Tuning a minibinder against a DUF4326 protein

A loop proline marks the site on this target, a DUF4326 domain-containing protein from Actinomycetes. The starting design, an 85-residue minibinder with three helices, lays its middle helix across that ring. Nothing here is measured: all structures and binding effects are model predictions.

Target: MRTTVIDLHGRRDHPAYDPALNPNVIYIGRYQGWGAGRILLGHPLGNPFSVKRFGLYESLVKYADWLFSDAERVVLARSLRGKTLGCWCLDTRPACHGLIVAAVADDDLGRIAAVLELALEARP

Starting binder: QEEEEEEEELLRRLARAQFESYKKAGFDPDFLRRMAEAYRRIAEEYAENGVPPPDDDDEDDEENAELQRLAARFQSEQFAALLAQ

Predicted complex (target, then binder):
């Protein structure tokens, strides 16, 4: 079963993306808080390397290194095989950390290089 | 005081719901235990080195950092507590 990544854009202010309400989509990002008590809890594999601060390519290079620097993170990524992963980034970006997680989950490490190439080609 | 207690209760409820959602998604107890440990390590990292900057522009970044730190702790604690049942 292939691991997929979807964009959650358009619903981020709606509780439909609450894990309790949508168990078949695994949010793969960091904690998100909006006013009025709207909270989406983060995943341990959320990207700690801000795209805004590092740029997409450098963020994803740092993310891949961070992911593989800890065997437990790789185990977590592999356990996501066949799930649908949700994030906020693919609406406006050609790549995100979720695609790296999906590549690890599917044991397709060559796909990581392809993801990084997409990010590199998108550099201004 | 009352507002802080309400926020903590909300985070605990959300962490419990997340745990149950992962069970419904087919994740076994060994995976859930690994998640609890991962959240614990994240909470320790945040306590020692601070919460990494977010990707989005949010006026309340400092408040969100405090909630992120607290959420990681509660996610770790709730997962561990539920696994002990």
């Amino acid at each position: 079963m292939r691991t997929t990544v979807i964009d959650l854009h358009g619903r981020r202010d709606h509780p439909a993306y609450d894990p309790a309400l949508n168990p078949n989509v695994i949010y793969i990002g960091r904690y998100q808080g909006w006013g009025a008590g709207r909270i989406l809890l983060g995943h341990p594999l959320g990207n700690p390397f801000s795209v805004k601060r590092f740029g997409l390519y450098e963020s994803l290079v740092k993310y891949a290194d961070w992911l593989f620097s800890d065997a437990e993170r790789v185990v977590l990524a592999r356990s996501l095989r066949g799930k649908t992963l949700g994030c906020w980034c693919l609406d406006t970006r050609p790549a995100c950390h979720g695609l790296i997680v999906a590549a690890v989950a599917d044991d397709d490490l060559g796909r990581i290089a392809a993801v990084l190439e997409l990010a590199l080609e998108a550099r201004p | 005081q009352e507002e802080e207690e309400e926020e903590e209760e909300l985070l605990r409820r959300l962490a419990r719901a997340q745990f149950e959602s992962y069970k419904k998604a087919g994740f076994d107890p060994d995976f859930l235990r690994r998640m609890a440990e991962a959240y614990r390590r994240i909470a320790e990292e945040y306590a020692e080195n601070g919460v990494p900057p977010p990707d989005d522009d949010d006026e309340d970044d400092e408040e969100n950092a405090e909630l992120q730190r607290l959420a990681a702790r509660f996610q770790s604690e709730q997962f561990a507590a539920l696994l002990a049942q």

The proline is the target's Pro44. Each mutant carries substitutions in the binder and is compared with the baseline, the best design so far.

What do Leu10 to Phe, Pro52 to Arg and Pro54 to Leu do? Leu10 grazes the target's Ile39, while the loop prolines make backbone hydrogen bonds, Pro52 to target Arg30 and Pro54 to target Ser50. Computed binding drops sharply, so the start remains the baseline. Phe10 rests on Ile39, but neither new loop residue keeps a steady contact. Prolines restrict the backbone, and losing both may loosen the loop.

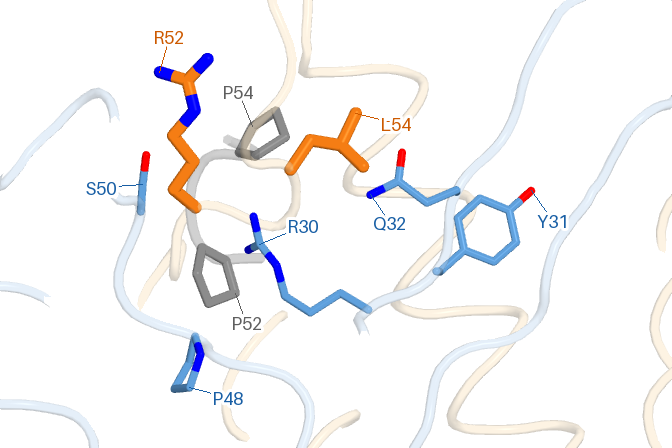
Pro52 to Arg and Pro54 to Leu near target Arg30, Pro48 and Ser50, with old side chains gray, new ones orange and target residues blue. Here and below, any dashes link polar atoms that lie close in one sampled model; the description keeps to bonds found in a majority of the models.

How about Ala38 to Leu, Arg41 to Glu and Gln68 to Glu? Ala38 touches the target's Pro44, Arg41 pairs with its Asp70 but lies near its Arg73, and Gln68 hydrogen-bonds to its Arg30. This mutant is expected to enhance affinity, and all three substitutions enter the baseline. Leu38 reaches beyond Pro44 to target Glu72, Arg73 and Leu76, and Glu68 forms a salt bridge with Arg30. Fuller packing and the new charge pair plausibly outweigh placing Glu41 beside the like-charged Asp70.

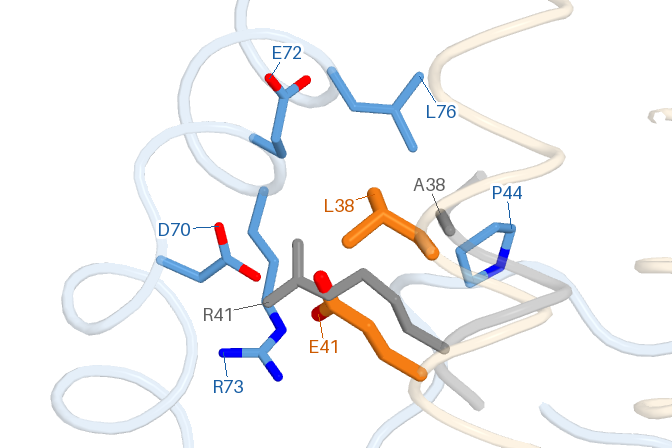
Ala38 to Leu and Arg41 to Glu with target Pro44, Asp70, Glu72, Arg73 and Leu76.

What follows from Tyr22 to Val, Ile42 to Tyr and Pro54 to Leu? Tyr22 lies against target Pro19 and Ile42 against Pro44, while Pro54 now only skims Arg30 and Ser50. The mutant scores far below the baseline. Tyr42 adds target His43 and Leu54 engages Arg30 and Ser50, but Val22 has no stable partner. Valine may be too short to replace the aromatic ring.

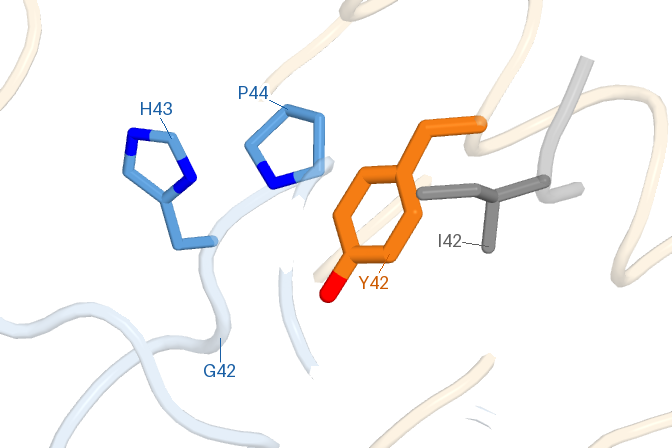
Ile42 to Tyr beside target Gly42, His43 and Pro44.

Where do Phe31 to Glu, Pro53 to Glu and Asn64 to His lead? Phe31 covers the target's Leu76 and Ser79, Pro53 bonds through its backbone to Arg30, and Asn64 hardly reaches Tyr31 and Gly33. They are predicted to improve binding and join the baseline. Glu31 retains only Ser79, and Glu53 keeps the backbone bond. His64 settles against target Tyr31 and hydrogen-bonds to the Gly33 backbone, an appealing explanation, though its effect is not isolated.

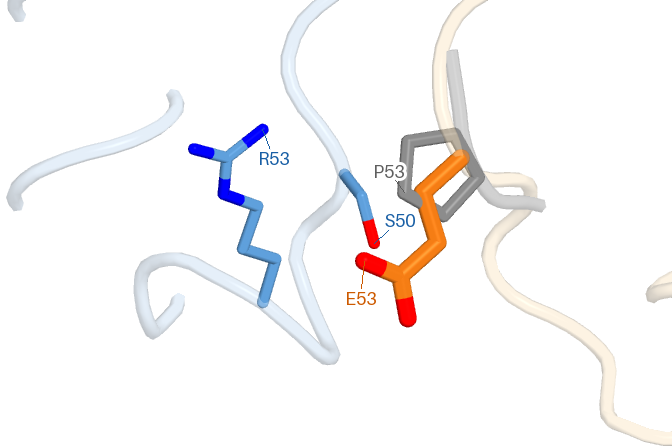
Pro53 to Glu near target Ser50 and Arg53.

What happens with Tyr39 to Phe, Glu41 to Arg and Pro54 to Ser? Tyr39 sits on the target's His43 and Pro44 and hydrogen-bonds to its Gly42 backbone. Glu41 neighbors target Asp70, and Pro54 has its backbone bond to Ser50. Computed binding holds level, and the baseline stays. Phe39 keeps the packing without the hydrogen bond, Arg41 restores the Asp70 salt bridge, and Ser54 makes only glancing contact. Gains and losses may cancel, or each may be small.

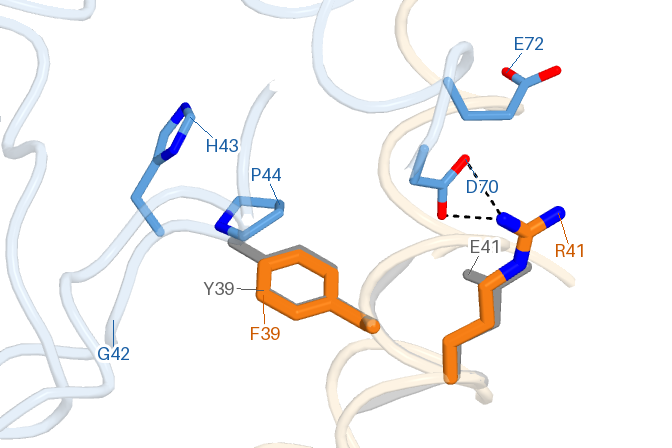
Tyr39 to Phe and Glu41 to Arg with target Gly42, His43, Pro44, Asp70 and Glu72.

What if Tyr39 to Phe and Pro54 to Ser come with Glu9 to Arg instead? Glu9 has no regular target contact. Predicted affinity is again about unchanged. Arg9 finds no partner, and the other two behave as before, so the restored salt bridge probably was not masking a loss. In both mutants binder Gln18 bonds to target Gly42, perhaps standing in for the tyrosine hydroxyl.

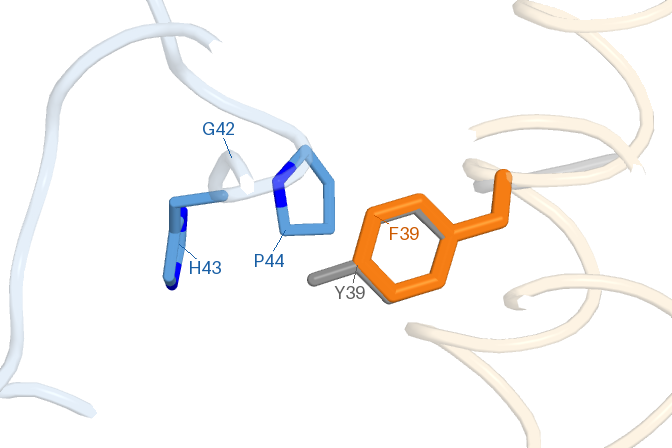
Tyr39 to Phe beside target Gly42, His43 and Pro44.

How do Leu14 to Tyr, Phe27 to Gln and Glu68 to Trp fare? Leu14 touches the target's Ile39 and Leu41, Phe27 nestles among its Ile26, Ser79, Leu80 and Lys83, and Glu68 holds Arg30 and leans on Tyr31. The set is expected to reduce affinity and is dropped. Tyr14 keeps the same partners, Gln27 has just a hydrogen bond to Ser79, and Trp68 spreads over target Tyr31, Gln32, Gly33 and Ile39. That breadth apparently cannot repay the lost nonpolar packing and salt bridge.

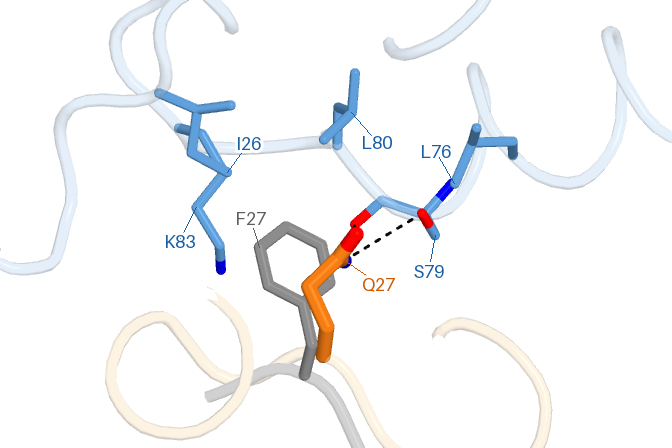
Phe27 to Gln among target Ile26, Leu76, Ser79, Leu80 and Lys83.

Do Ala17 to Ile, Ser21 to Glu and Glu59 to Asp matter? Ser21 hydrogen-bonds to the target's Pro19 backbone, Glu59 brushes its Gly33, and Ala17 has no steady partner. The mutant scores alongside the baseline, which stands. Glu21 gives up the hydrogen bond, and Ile17 and Asp59 make no lasting contact, suggesting these positions contribute little.

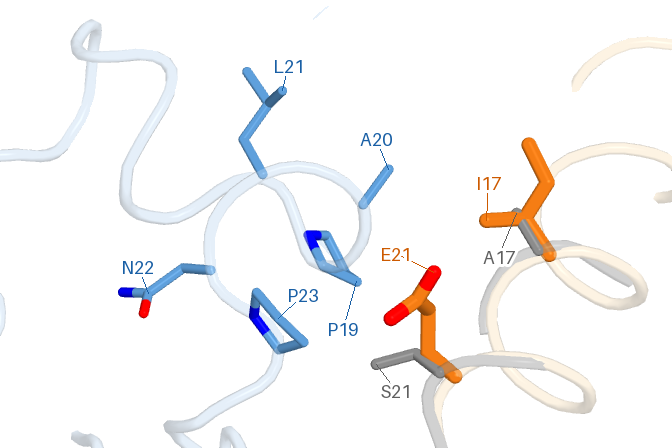
Ser21 to Glu and Ala17 to Ile near target residues Pro19 to Pro23.

What comes of Leu14 to Tyr, Glu68 to Phe and Gln75 to Asn? Leu14 and Glu68 start as above, and Gln75 touches target Leu41 and bonds to the Gly42 backbone. Computed binding goes down. Tyr14 keeps its partners, Phe68 covers the same surface as the tryptophan, and the shorter Asn75 switches to target Tyr31. The missing Arg30 salt bridge is again a suspect, but both aromatic mutants also share Tyr14.

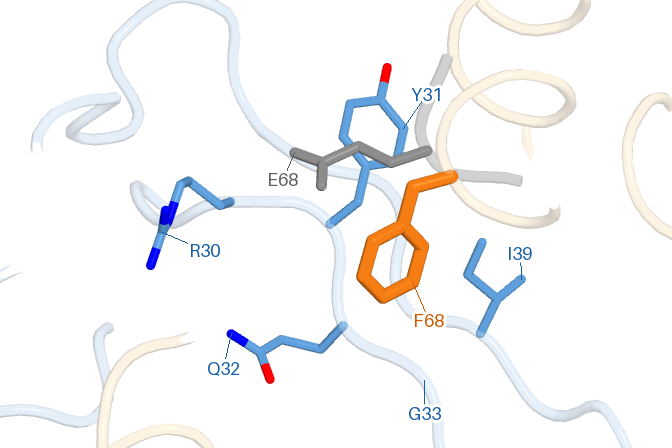
Glu68 to Phe with target Arg30, Tyr31, Gln32, Gly33 and Ile39.

And Ser21 to Ile, Tyr22 to Thr and Glu68 to Val? The original residues meet the target's Pro19, Ile26 and Arg30, respectively. This combination is predicted to impair binding severely. Ile21 gains packing on target Pro15, Pro19 and Pro23, but Thr22 loses touch and Val68 keeps only Tyr31. A short side chain at 22 again accompanies a large loss, although the broken salt bridge could share the blame.

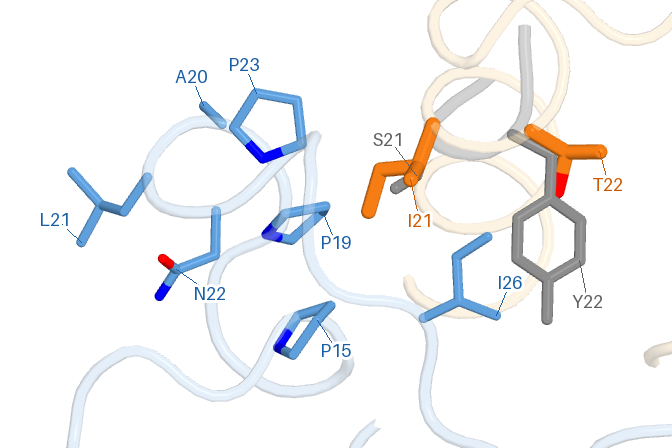
Ser21 to Ile and Tyr22 to Thr near target Pro15, Pro19, Pro23 and Ile26.

What is the effect of Glu41 to Gln, Glu59 to Tyr and His64 to Leu? Glu41 is near target Asp70, Glu59 skims Gly33, and His64 engages Tyr31 and Gly33. The mutant scores far below the baseline. The model cannot place it reliably, so contacts offer no explanation, though leucine could not make histidine's side-chain hydrogen bond.

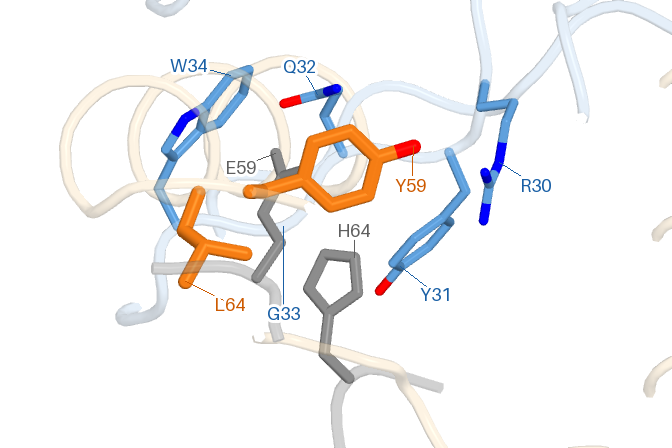
Glu59 to Tyr and His64 to Leu, laid onto the baseline's pose, near target Arg30 to Trp34.

How does the binder take Leu11 to Tyr, Glu68 to Asp and Gln75 to Glu? Leu11 rests on target Ile39, Glu68 pairs with Arg30, and Gln75 bonds to Gly42. Predicted affinity falls steeply. With no dependable pose, the cause is unclear. Aspartate keeps the charge but has less reach, and glutamate lacks the amide that can donate a bond to a backbone carbonyl.

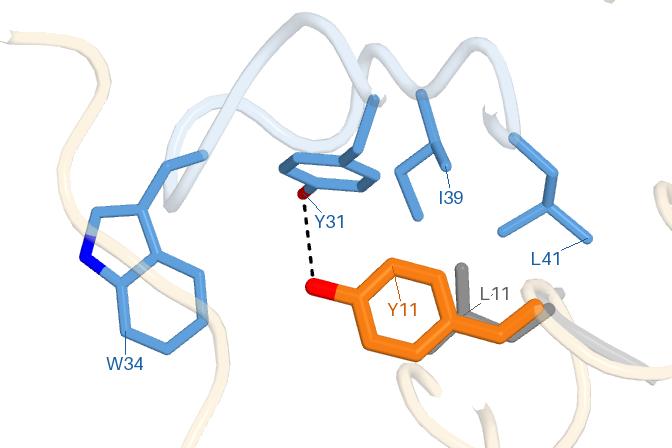
Leu11 to Tyr with target Tyr31, Trp34, Ile39 and Leu41.

What about Met35 to Val, Glu59 to Val and His64 to Met? Met35 spans the target's Pro44 and Leu76, while Glu59 and His64 lie by its Gly33. A large loss of affinity is expected. The placement is again uncertain, leaving no contacts to interpret. Replacing Glu59 and His64 together may be costly, and valine is also shorter than methionine and less suited to a helix.

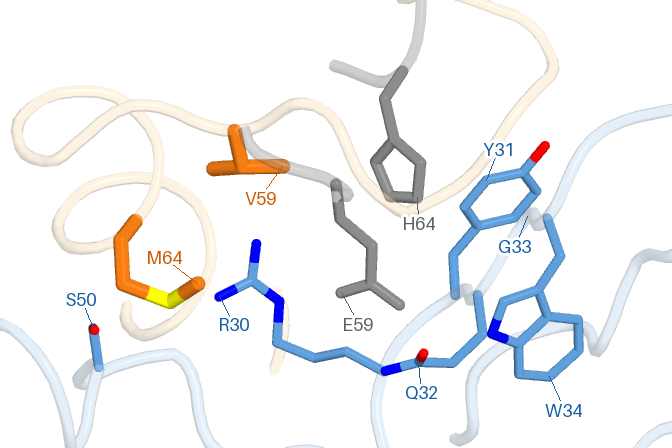
His64 to Met and Glu59 to Val, overlaid on the baseline's pose, near target Arg30 to Trp34 and Ser50.

Do Ala17 to Glu, Tyr39 to Leu and Glu45 to His shift anything? Of these, only Tyr39 holds the target, at Gly42, His43 and Pro44. Computed binding hardly moves, and the baseline is kept. Leu39 retains just Pro44, and the other two stay unengaged. Nonpolar cover for the proline seems to be enough here.

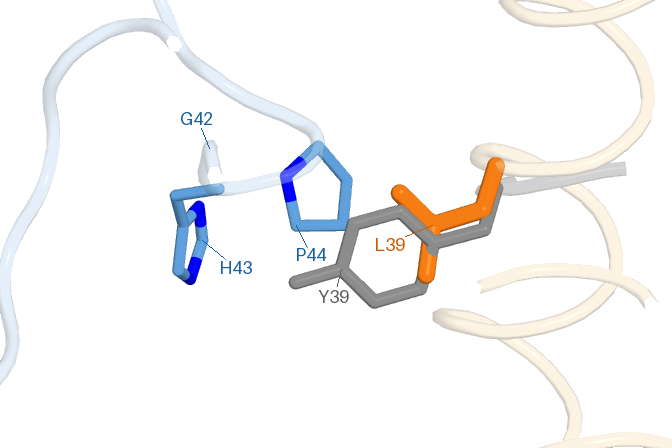
Tyr39 to Leu beside target Gly42, His43 and Pro44.

What do Glu6 to Arg, Pro54 to Ser and Asp57 to Glu bring? Glu6 has no target partner, Pro54 bonds to target Ser50, and Asp57 forms a salt bridge with target Lys52. The mutant scores about even with the baseline and is not adopted. Arg6 stays free, Ser54 grazes the surface, and Glu57 touches Lys52 without the salt bridge, which may therefore be dispensable.

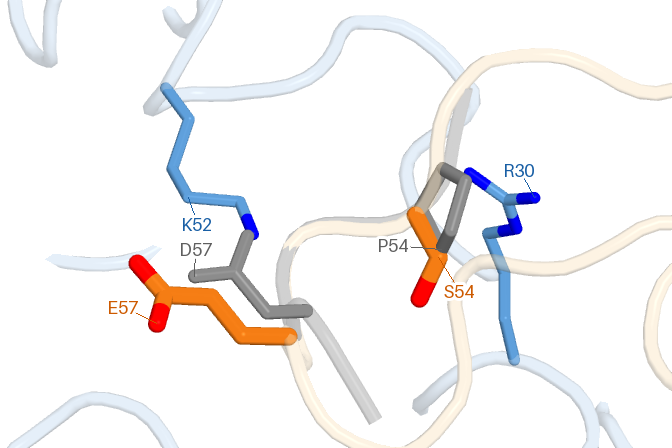
Pro54 to Ser and Asp57 to Glu near target Arg30 and Lys52.

How do Ala17 to Arg, Leu38 to Asn and Glu68 to Gln compare? Ala17 is unengaged, Leu38 fills the space by target Pro44, Glu72, Arg73 and Leu76, and Glu68 pairs with Arg30. Computed binding goes down heavily. Arg17 merely brushes target Pro19, Asn38 keeps only Pro44, and Gln68 only Tyr31. The packing and charge pair gained earlier vanish together, so either or both could be responsible.

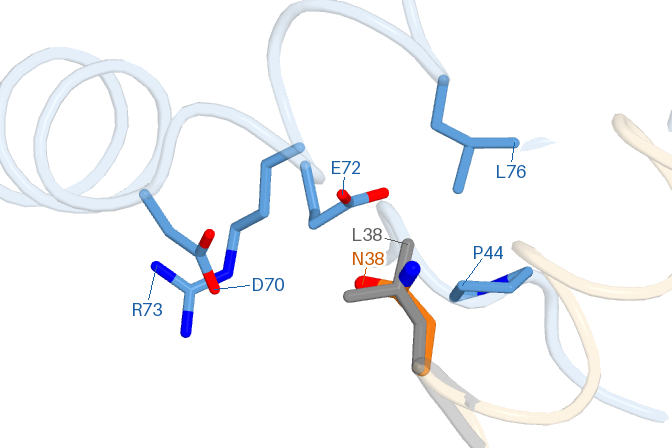
Leu38 to Asn with target Pro44, Asp70, Glu72, Arg73 and Leu76.

The best design overall carries Phe31 to Glu, Ala38 to Leu, Arg41 to Glu, Pro53 to Glu, Asn64 to His and Gln68 to Glu. It scores far above the start, with a confidently predicted interface.

Final binder: QEEEEEEEELLRRLARAQFESYKKAGFDPDELRRMAELYREIAEEYAENGVPEPDDDDEDDEEHAELERLAARFQSEQFAALLAQ

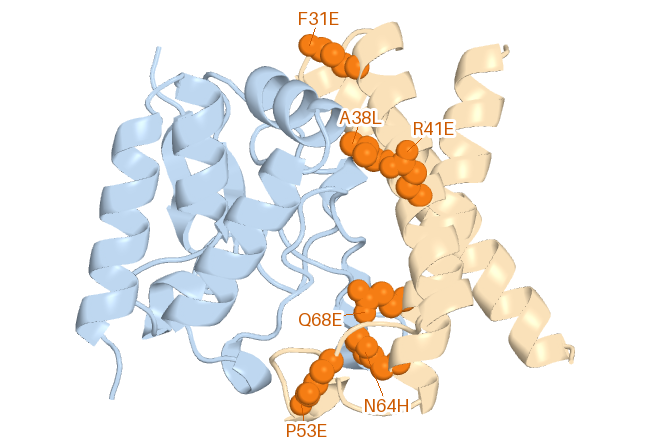
The final complex, target pale blue and binder pale orange, with side chains that differ from the start as orange spheres.

Substitutions always came in groups, so lessons about single positions are inferences. The predictions favor nonpolar cover for the target's Pro44 and Leu76, supplied by binder Met35, Leu38, Ile42 and a Tyr, Phe or Leu at 39. At the target's Arg30 and Tyr31, they favor Glu68 for its charge and reach, and His64 for its ring and hydrogen bond. They also favor the aromatic Tyr22 and Phe27 against target Ile26, leucines at 11 and 14 on target Ile39, and Gln75 by target Gly42.

Binder positions 6, 9, 17 and 45 look tolerant, as do either charge at 41 and serine at 54. The predictions argue against shrinking Tyr22, making 27 or 38 polar, replacing Glu68, putting nonpolar residues at both 59 and 64, or swapping Pro52 and Pro54 for bulky residues.